# Designing a minibinder against an Araneoidea RNase H-like domain

Target, a reverse transcriptase/retrotransposon-derived RNase H-like domain-containing protein from Araneoidea: MNPKVKRNLPFHVFCDASQWVYACCIYLRSENEDGVSCQQVQTRSRAAPLKPVTVSRLELLACIIGVRLMKTIKQDPNMEEAITVYWTDSMNTLHWIKNEEEWRVFIINRVREIRNNSSKNEW

Starting design, a 63-residue minibinder: QLVRIEAIARLKDGSTFTQSVDVPPERAGGAADFLARKLGRYISIAFDYKEDDPPRVEIRIVD

Modelled complex:
């Protein structure tokens, strides 16, 4: 079967949070001799829980939303092999995703989900 | 009751990027600040804009 269109366009998934909101935003970036263009593919934003939660944990939740949303997008066969790059400003979240040290149950469960639905090289 | 905070960025090629969140009214200011600052940053990174030329982002509150 000959694929109709083969796109080598990376998804850029930005995951971020504040004390009030955690969110992700997904762009599809293309670059050619004329320059760079981006298409906004999808966004997801949620109000932070009413109970106090550290910003570091909210930043991890934003990454969870990002990988879950990309999993849904990649259910489309045309997108299954698309390159994906995840972005986070959170040094703690990057540390948790990239290291195999034992963490608290909250962190462990969420880091496991991120690792199951992405690869370390995508971060 | 929730209000919708909508951030809208207009790019140089005429396209627009938006992001919104529904939050309680008491969180509207913080949500607006977050979306405005982060939407501009995301666009700057995705388009390889220089740090000193971020896109303009407008905030709209929708009841």
């Amino acid at each position: 079967m000959n694929p109709k269109v083969k796109r080598n366009l990376p998804f850029h998934v930005f995951c971020d949070a504040s004390q009030w909101v955690y969110a992700c935003c997904i762009y599809l970036r293309s670059e050619n001799e004329d320059g760079v263009s981006c298409q906004q593919v999808q966004t997801r934003s949620r109000a932070a829980p009413l109970k106090p939660v550290t910003v570091s944990r909210l930043e991890l939740l934003a990454c969870i939303i990002g990988v879950r949303l990309m999993k849904t997008i990649k259910q489309d066969p045309n997108m299954e092999e698309a390159i994906t790059v995840y972005w986070t400003d959170s040094m703690n979240t990057l540390h948790w995703i990239k290291n195999e040290e034992e963490w608290r149950v909250f962190i462990i469960n969420r880091v496991r989900e991120i690792r199951n639905n992405s690869s370390k090289n995508e971060w | 009751q929730l209000v919708r905070i909508e951030a809208i960025a207009r790019l140089k090629d005429g396209s627009t990027f938006t992001q919104s969140v529904d939050v309680p009214p008491e969180r509207a200011g913080g949500a607006a600040d977050f979306l405005a600052r982060k939407l501009g940053r995301y666009i700057s990174i995705a388009f390889d804009y220089k740090e000193d030329d971020p896109p303009r982002v407008e905030i709209r509150i929708v009841d």

The site lies mainly on the target's strands, with Trp20 and Asp89 contributed by loops. The binder's second strand runs alongside target Gln40 and Ser45, while its first helix covers a surface that includes target Phe14, Asp16, Val21 and Tyr27.

All structures and binding effects here are computed predictions, with no experimental measurement behind them. Each trial is compared with the working design, the best one so far.

## Around target Trp20 and Cys38

Trial 1. Is the Ala31Ile variant's predicted binding stronger or weaker?

Result: Weaker. In the binder's helix, Ala31 only grazes target Trp20 and Val21. With isoleucine there, the complex cannot be modelled with confidence. The branched side chain may need more room than this position offers. Ala31 stays.

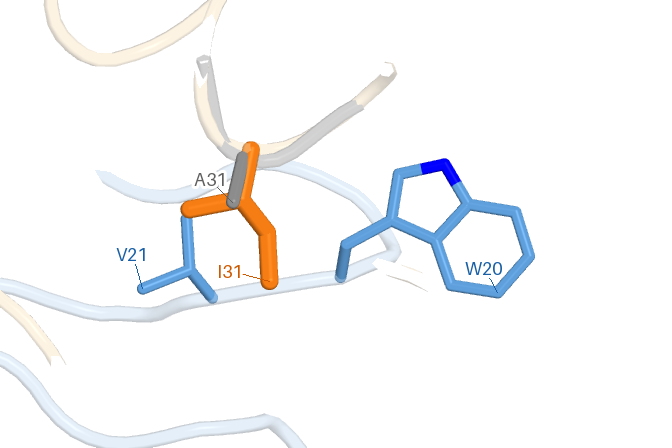
Ala31Ile beside target Trp20 and Val21, with the old side chain in gray, the new one in orange and target residues in blue. Throughout, dashed lines are the polar contacts of just the one model drawn; the discussion ignores those that don't recur across predictions.

Trial 2. What is the computed consequence of Arg27Ile for binding?

Result: Enhanced binding. Arg27, in a binder loop, rests against target Trp20 and hydrogen-bonds to the backbone of target Ala48 and Pro49. Isoleucine keeps only the tryptophan contact, so the hydrogen bonds appear dispensable. A nonpolar side chain is a reasonable partner for that ring, but the contacts alone do not explain the gain. Ile27 enters the working design.

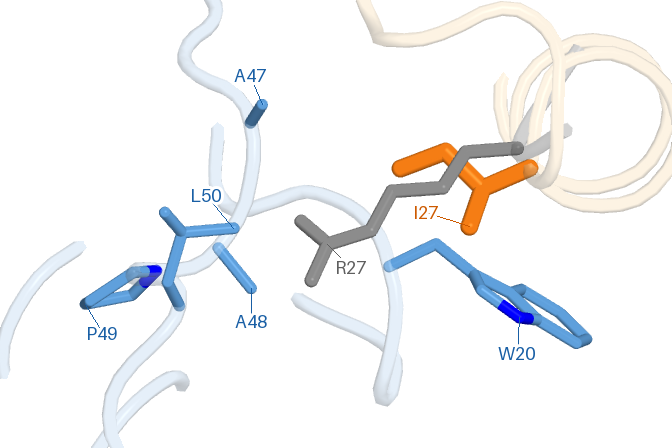
Arg27Ile with target Trp20, Ala48 and Pro49.

Trial 3. Which way does predicted affinity move with Ile27Gln and Phe47Tyr together?

Result: It stays about where it is. The binder's Gln27 still leans on target Trp20. In the helix, Tyr47 retains the phenylalanine's contacts with target Ser37 and Cys38, adds Val36, and hydrogen-bonds to the Cys38 backbone. The added polar groups bring no net benefit, and neither mutation is kept.

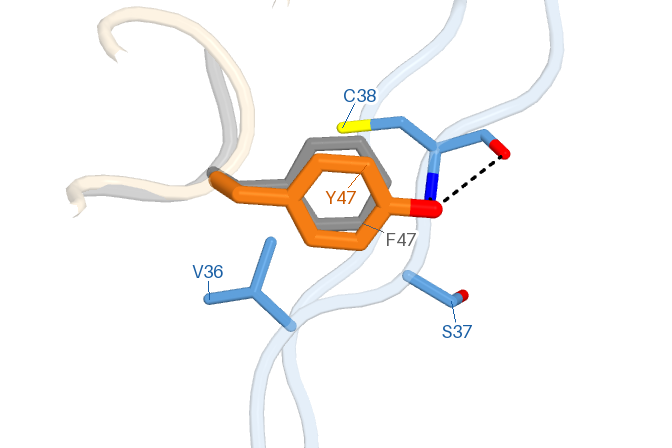
Phe47Tyr with target Val36, Ser37 and Cys38.

## The strand and helix over the target's sheet

Trial 4. Should Gln19Met be expected to leave binding intact, or change it?

Result: Change it, for the better. Gln19, on the binder's strand, touches target Thr43 and hydrogen-bonds to target Ser45 and the Cys24 backbone. Methionine trades all this for contact with target Cys25. Elsewhere, binder Tyr42 loses a hydrogen bond to target Asp16, and binder Ala46 loses contact with target Tyr27. A flexible, nonpolar chain probably suits this spot because it costs less to remove from water than an amide does. Met19 is carried forward.

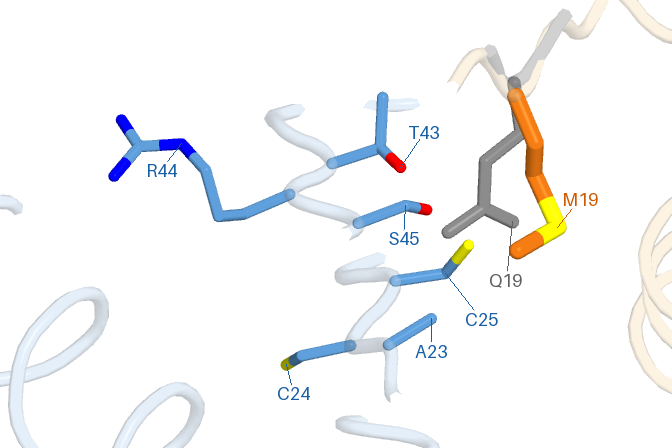
Gln19Met with target Cys24, Cys25, Thr43 and Ser45.

Trial 5. With Met19 in place, would Ala31Ile loosen the modelled grip on the target?

Result: Yes, greatly. The binder's Ala31 now just brushes target Val21, and isoleucine again leaves no reliable bound arrangement. The repeat suggests that light contact need not mean spare room. The alanine is retained.

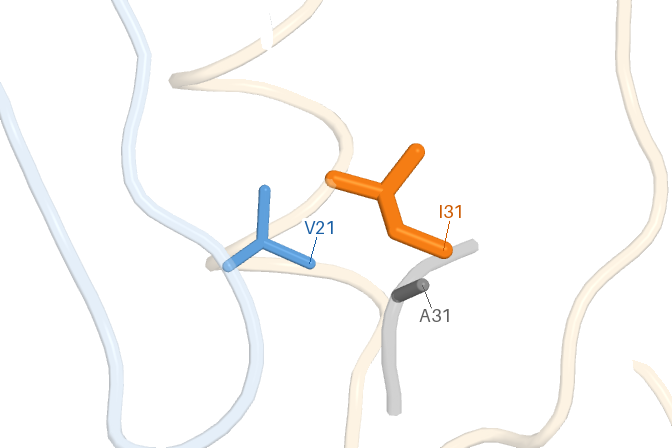
Ala31Ile near target Val21, with the variant laid onto the earlier design's pose.

Trial 6. What is the expected effect of Leu39Val and Ile43Val on binding?

Result: They are expected to diminish it sharply. Both binder helix residues have only slight contact with target Tyr27, yet shortening them leaves the binder's placement uncertain. They may support the helix itself, and valine is a relatively poor helix former. Their separate effects are unknown, and both mutations are dropped.

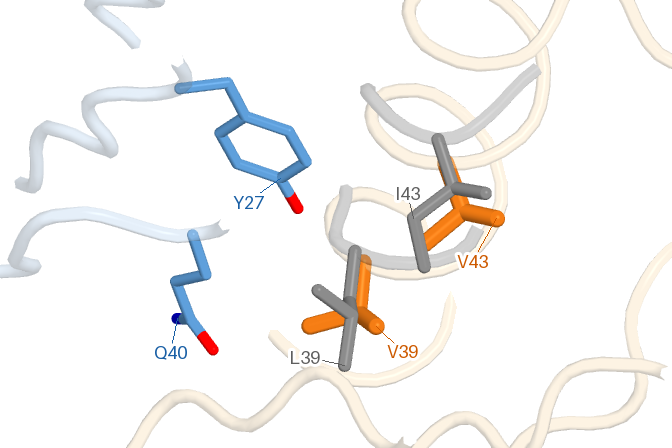
Leu39Val and Ile43Val with target Tyr27 and Gln40.

Trial 7. Does Asp48Tyr make predicted binding stronger or weaker?

Result: Much weaker. Asp48, in the loop after the binder's helix, makes only glancing contact with target Arg29, and the tyrosine variant has no dependable modelled pose. Losing a negative charge near the arginine, or disturbing the loop, could be responsible, but so faint a contact cannot settle it. Asp48 stays.

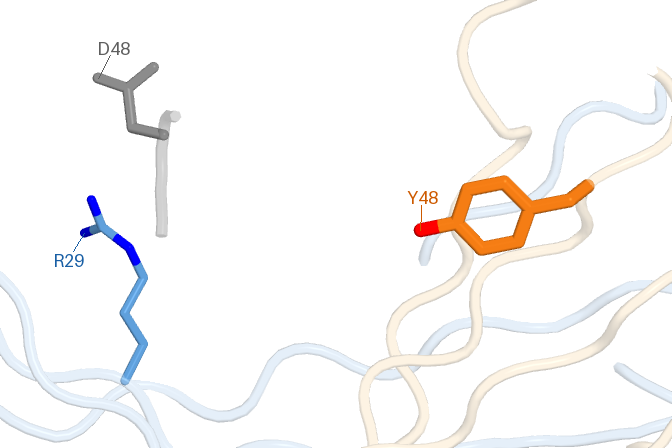
Asp48Tyr near target Arg29, with the variant laid onto the earlier design's pose.

## Around target Phe14 and Gln40

Trial 8. In short, what does Ile45Thr do to computed binding?

Result: Binding is essentially unaltered. At this binder helix position, threonine touches target Phe14 and Trp87, as isoleucine does. Binder Tyr42 gains contact and a hydrogen bond with target Asp16, binder Ala46 meets target Phe14, and binder Phe17 loses target Gln39. A smaller, more polar branched residue seems adequate here, but the working design keeps Ile45.

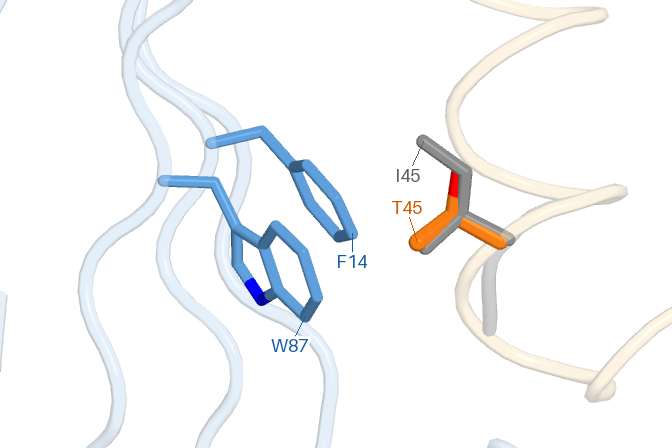
Ile45Thr with target Phe14 and Trp87.

Trial 9. In which direction do Thr18Ser and Ala46Leu move predicted affinity?

Result: Steeply upward. On the binder's strand, Ser18 preserves the backbone hydrogen bond to target Gln40. In the helix, Ala46 offers only a backbone hydrogen bond to target Arg29; leucine keeps it and nestles among target His12, Phe14, Tyr27, Arg29 and Cys38. Binder Tyr42 also gains contact and a hydrogen bond with target Asp16, while binder Phe47 loses target Ser37.

Filling this partly aromatic hollow is a plausible explanation, although neither mutation is tested alone. Both join the working design.

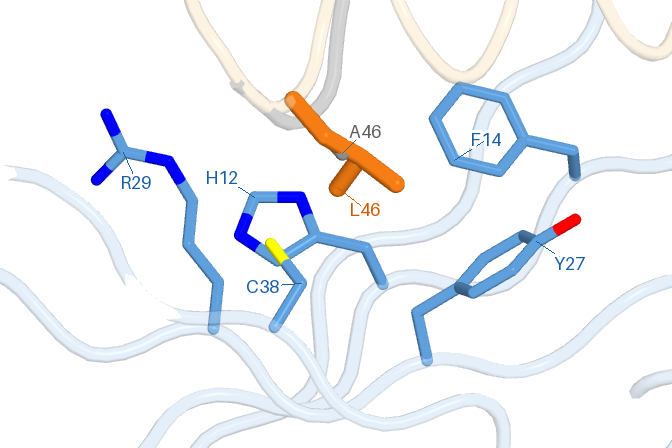
Ala46Leu with target His12, Phe14, Tyr27, Arg29 and Cys38.

Trial 10. Are Phe17Met and Ser18Val predicted to leave binding intact, or change it?

Result: Leave it intact. On the binder's strand, Met17 reaches the same target residues as phenylalanine: Tyr27, Cys38 and Gln40. Val18 maintains the hydrogen bond to Gln40, which is made through the backbone and needs no particular side chain. Neither mutation is adopted.

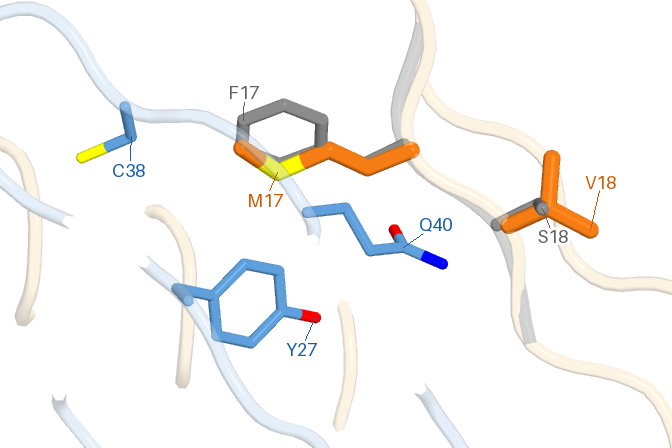
Phe17Met and Ser18Val with target Tyr27, Cys38 and Gln40.

Trial 11. Would a variant with Phe17Tyr and Phe34Leu lose grip in the model?

Result: Yes, its grip would loosen. The binder's Tyr17 keeps target Tyr27 and Cys38 and hydrogen-bonds to the Cys38 backbone, but loses Gln40. In the helix, Phe34 spans target Asp16, Ala17, Ser18, Val21 and Ala23, whereas leucine misses Asp16 and Ala23. This trial alone cannot assign the cost, and the pair is set aside.

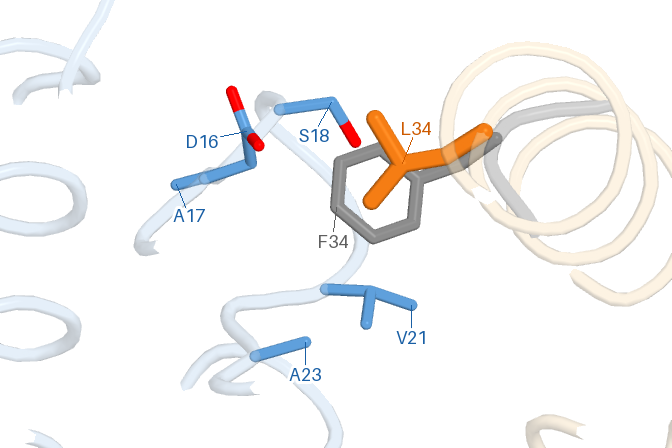
Phe34Leu with target Asp16, Ala17, Ser18, Val21 and Ala23.

Trial 12. What effect is Phe17Tyr expected to have by itself?

Result: No appreciable effect. The binder's Tyr17 again exchanges contact with target Gln40 for a hydrogen bond to the backbone of target Cys38. That points to Phe34Leu as the source of the previous loss, probably because leucine covers less surface than the broad ring. Phe17 remains.

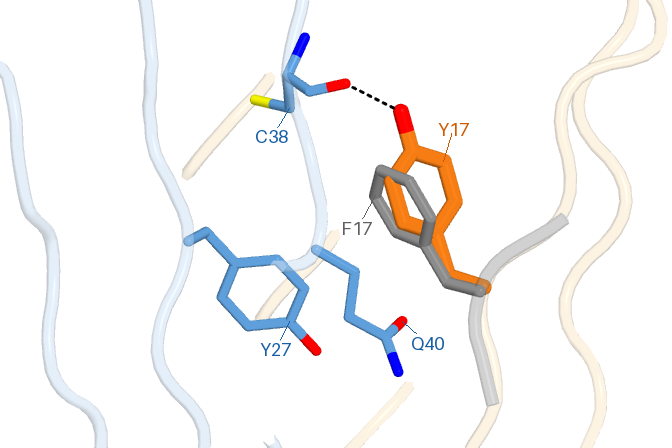
Phe17Tyr with target Tyr27, Cys38 and Gln40.

## Along the binder's strand and loops

Trial 13. Is predicted binding stronger or weaker with Ile27Arg?

Result: Neither; about equal. The restored binder arginine lies against target Trp20 and recovers a hydrogen bond to the backbone of target Ala48. Isoleucine's earlier advantage does not show in this design, so any preference here seems to depend on context. Ile27 stays.

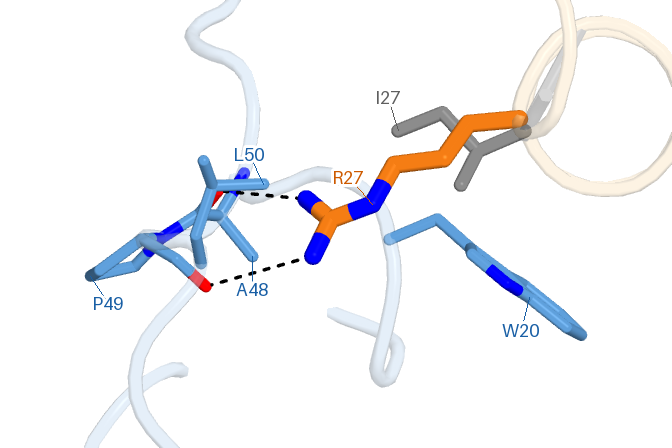
Ile27Arg with target Trp20, Ala48 and Pro49.

Trial 14. How would the modelled consequence of Val23Ile be summarised?

Result: Unaltered binding. Either residue at this binder strand position contacts target Ala47. The extra carbon finds no new partner, and Val23 is retained.

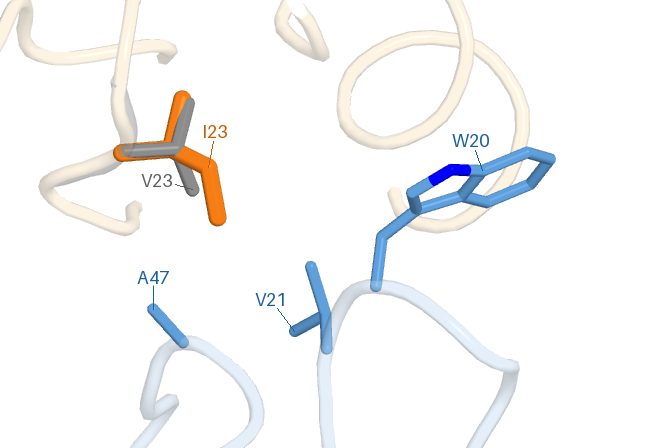
Val23Ile with target Trp20, Val21 and Ala47.

Trial 15. Where does computed affinity go with Gln1His?

Result: Nowhere; it holds about steady. Neither side chain at the binder's amino terminus makes lasting contact with the target, which fits the lack of effect. Gln1 remains.

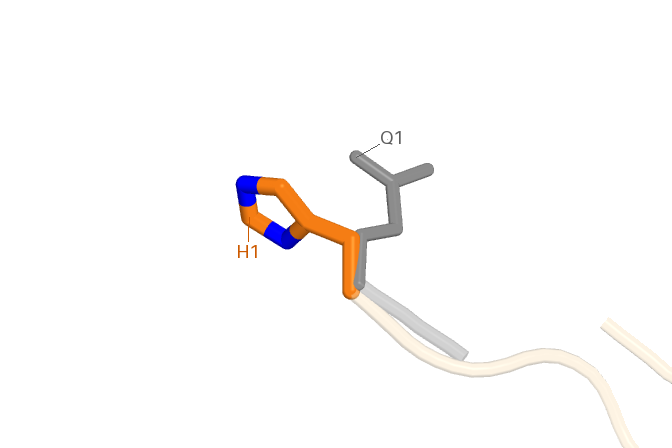
Gln1His, with no target residue close enough to be drawn.

Trial 16. Should Met19Phe with Phe34Leu be expected to preserve binding, or change it?

Result: Change it, much for the worse. The binder's Phe19 touches target Tyr27, Gln40 and Thr43 as well as Cys25, while Leu34 loses target Ser18 and Ala23. The whole binder shifts. Its Phe17 and Ser18 let go of target Gln40, its Ser20 switches its backbone hydrogen bond from target Ser45 to Gln40, and its Ile27 meets target Ala47.

A rigid ring at position 19 may push the strand out of register, but Leu34 is already suspect and the two cannot be separated here. Neither is kept.

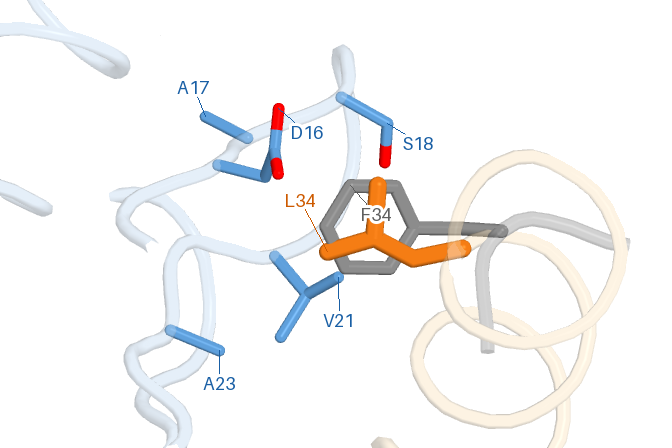
Phe34Leu with target Asp16, Ala17, Ser18, Val21 and Ala23.

Trial 17. With Ser18Ala and Ser20Ile, would the binder's predicted grip slip?

Result: No, it stays about the same. The binder's Ala18 keeps the backbone hydrogen bond to target Gln40. Ile20 loses the one to target Ser45 and only skims that residue, so this bond appears expendable in this pairing. Both serines stay.

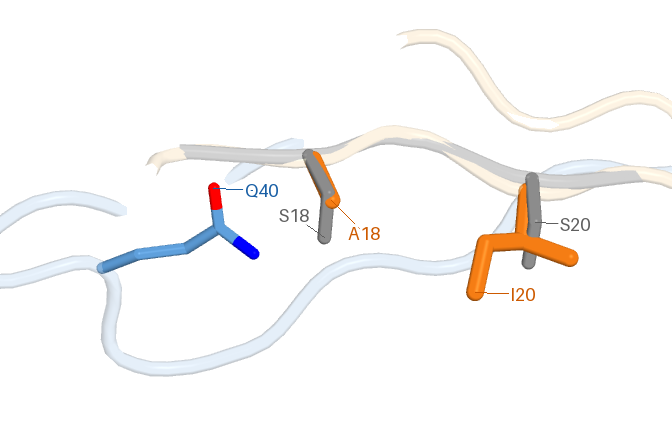
Ser18Ala and Ser20Ile with target Gln40.

Trial 18. Briefly, what is the expected effect of Met19Glu?

Result: It is expected to diminish binding greatly. The binder's glutamate still touches target Cys25, but binder Phe34 loses contact with target Ala23. The likely cost is burying a negative charge with no compensating partner, consistent with methionine also outperforming the polar glutamine. Met19 stays.

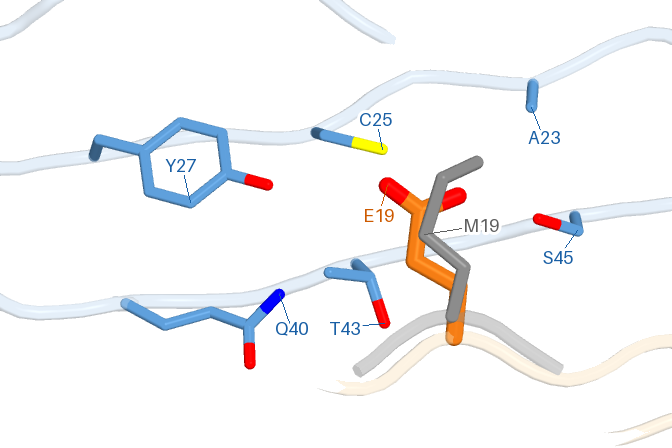
Met19Glu with target Ala23, Cys25, Tyr27, Gln40, Thr43 and Ser45.

## The complete interface

The best design overall carries Thr18Ser, Gln19Met, Arg27Ile and Ala46Leu. Its interface is modelled with confidence, and it is predicted to bind far better than the starting design.

Final sequence: QLVRIEAIARLKDGSTFSMSVDVPPEIAGGAADFLARKLGRYISILFDYKEDDPPRVEIRIVD

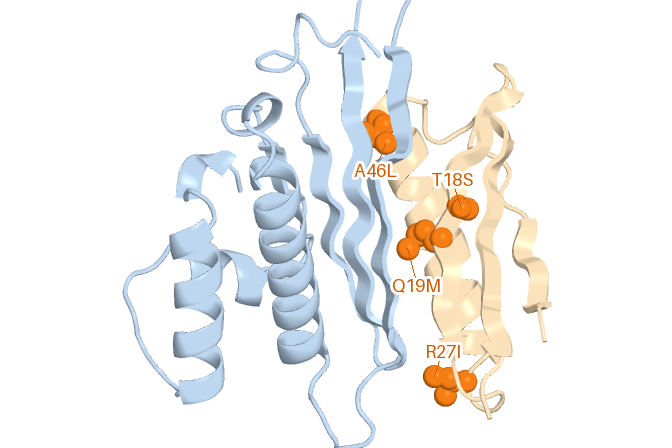
The whole final complex, with the target in pale blue, the binder in pale orange and side chains that differ from the start as orange spheres.

The predictions favor a binder that lays a strand along the target and covers the adjoining sheet with nonpolar side chains. At binder position 19 they favor flexible methionine against target Cys25, and at 34 a broad phenylalanine over target Val21 and Ala23. They also favor leucine at 46, among target His12, Phe14 and Tyr27, though it is only tested together with Ser18.

Binder Lys38 forms salt bridges with target Asp16 and Asp89, and binder Tyr42 contacts target Phe14, Asp16, Cys25 and Tyr27. Neither is varied, so their importance is inferred from contacts alone. Binder position 17 accepts several large side chains, position 18 contributes through its backbone, and positions 23, 27 and 45 allow some variation.

The predictions argue against glutamate at binder position 19, isoleucine at 31, leucine at 34, tyrosine at 48, and paired valines at 39 and 43. Extra hydrogen bonds are no guarantee of better predicted binding, and residues that hardly meet the target can still be worth preserving.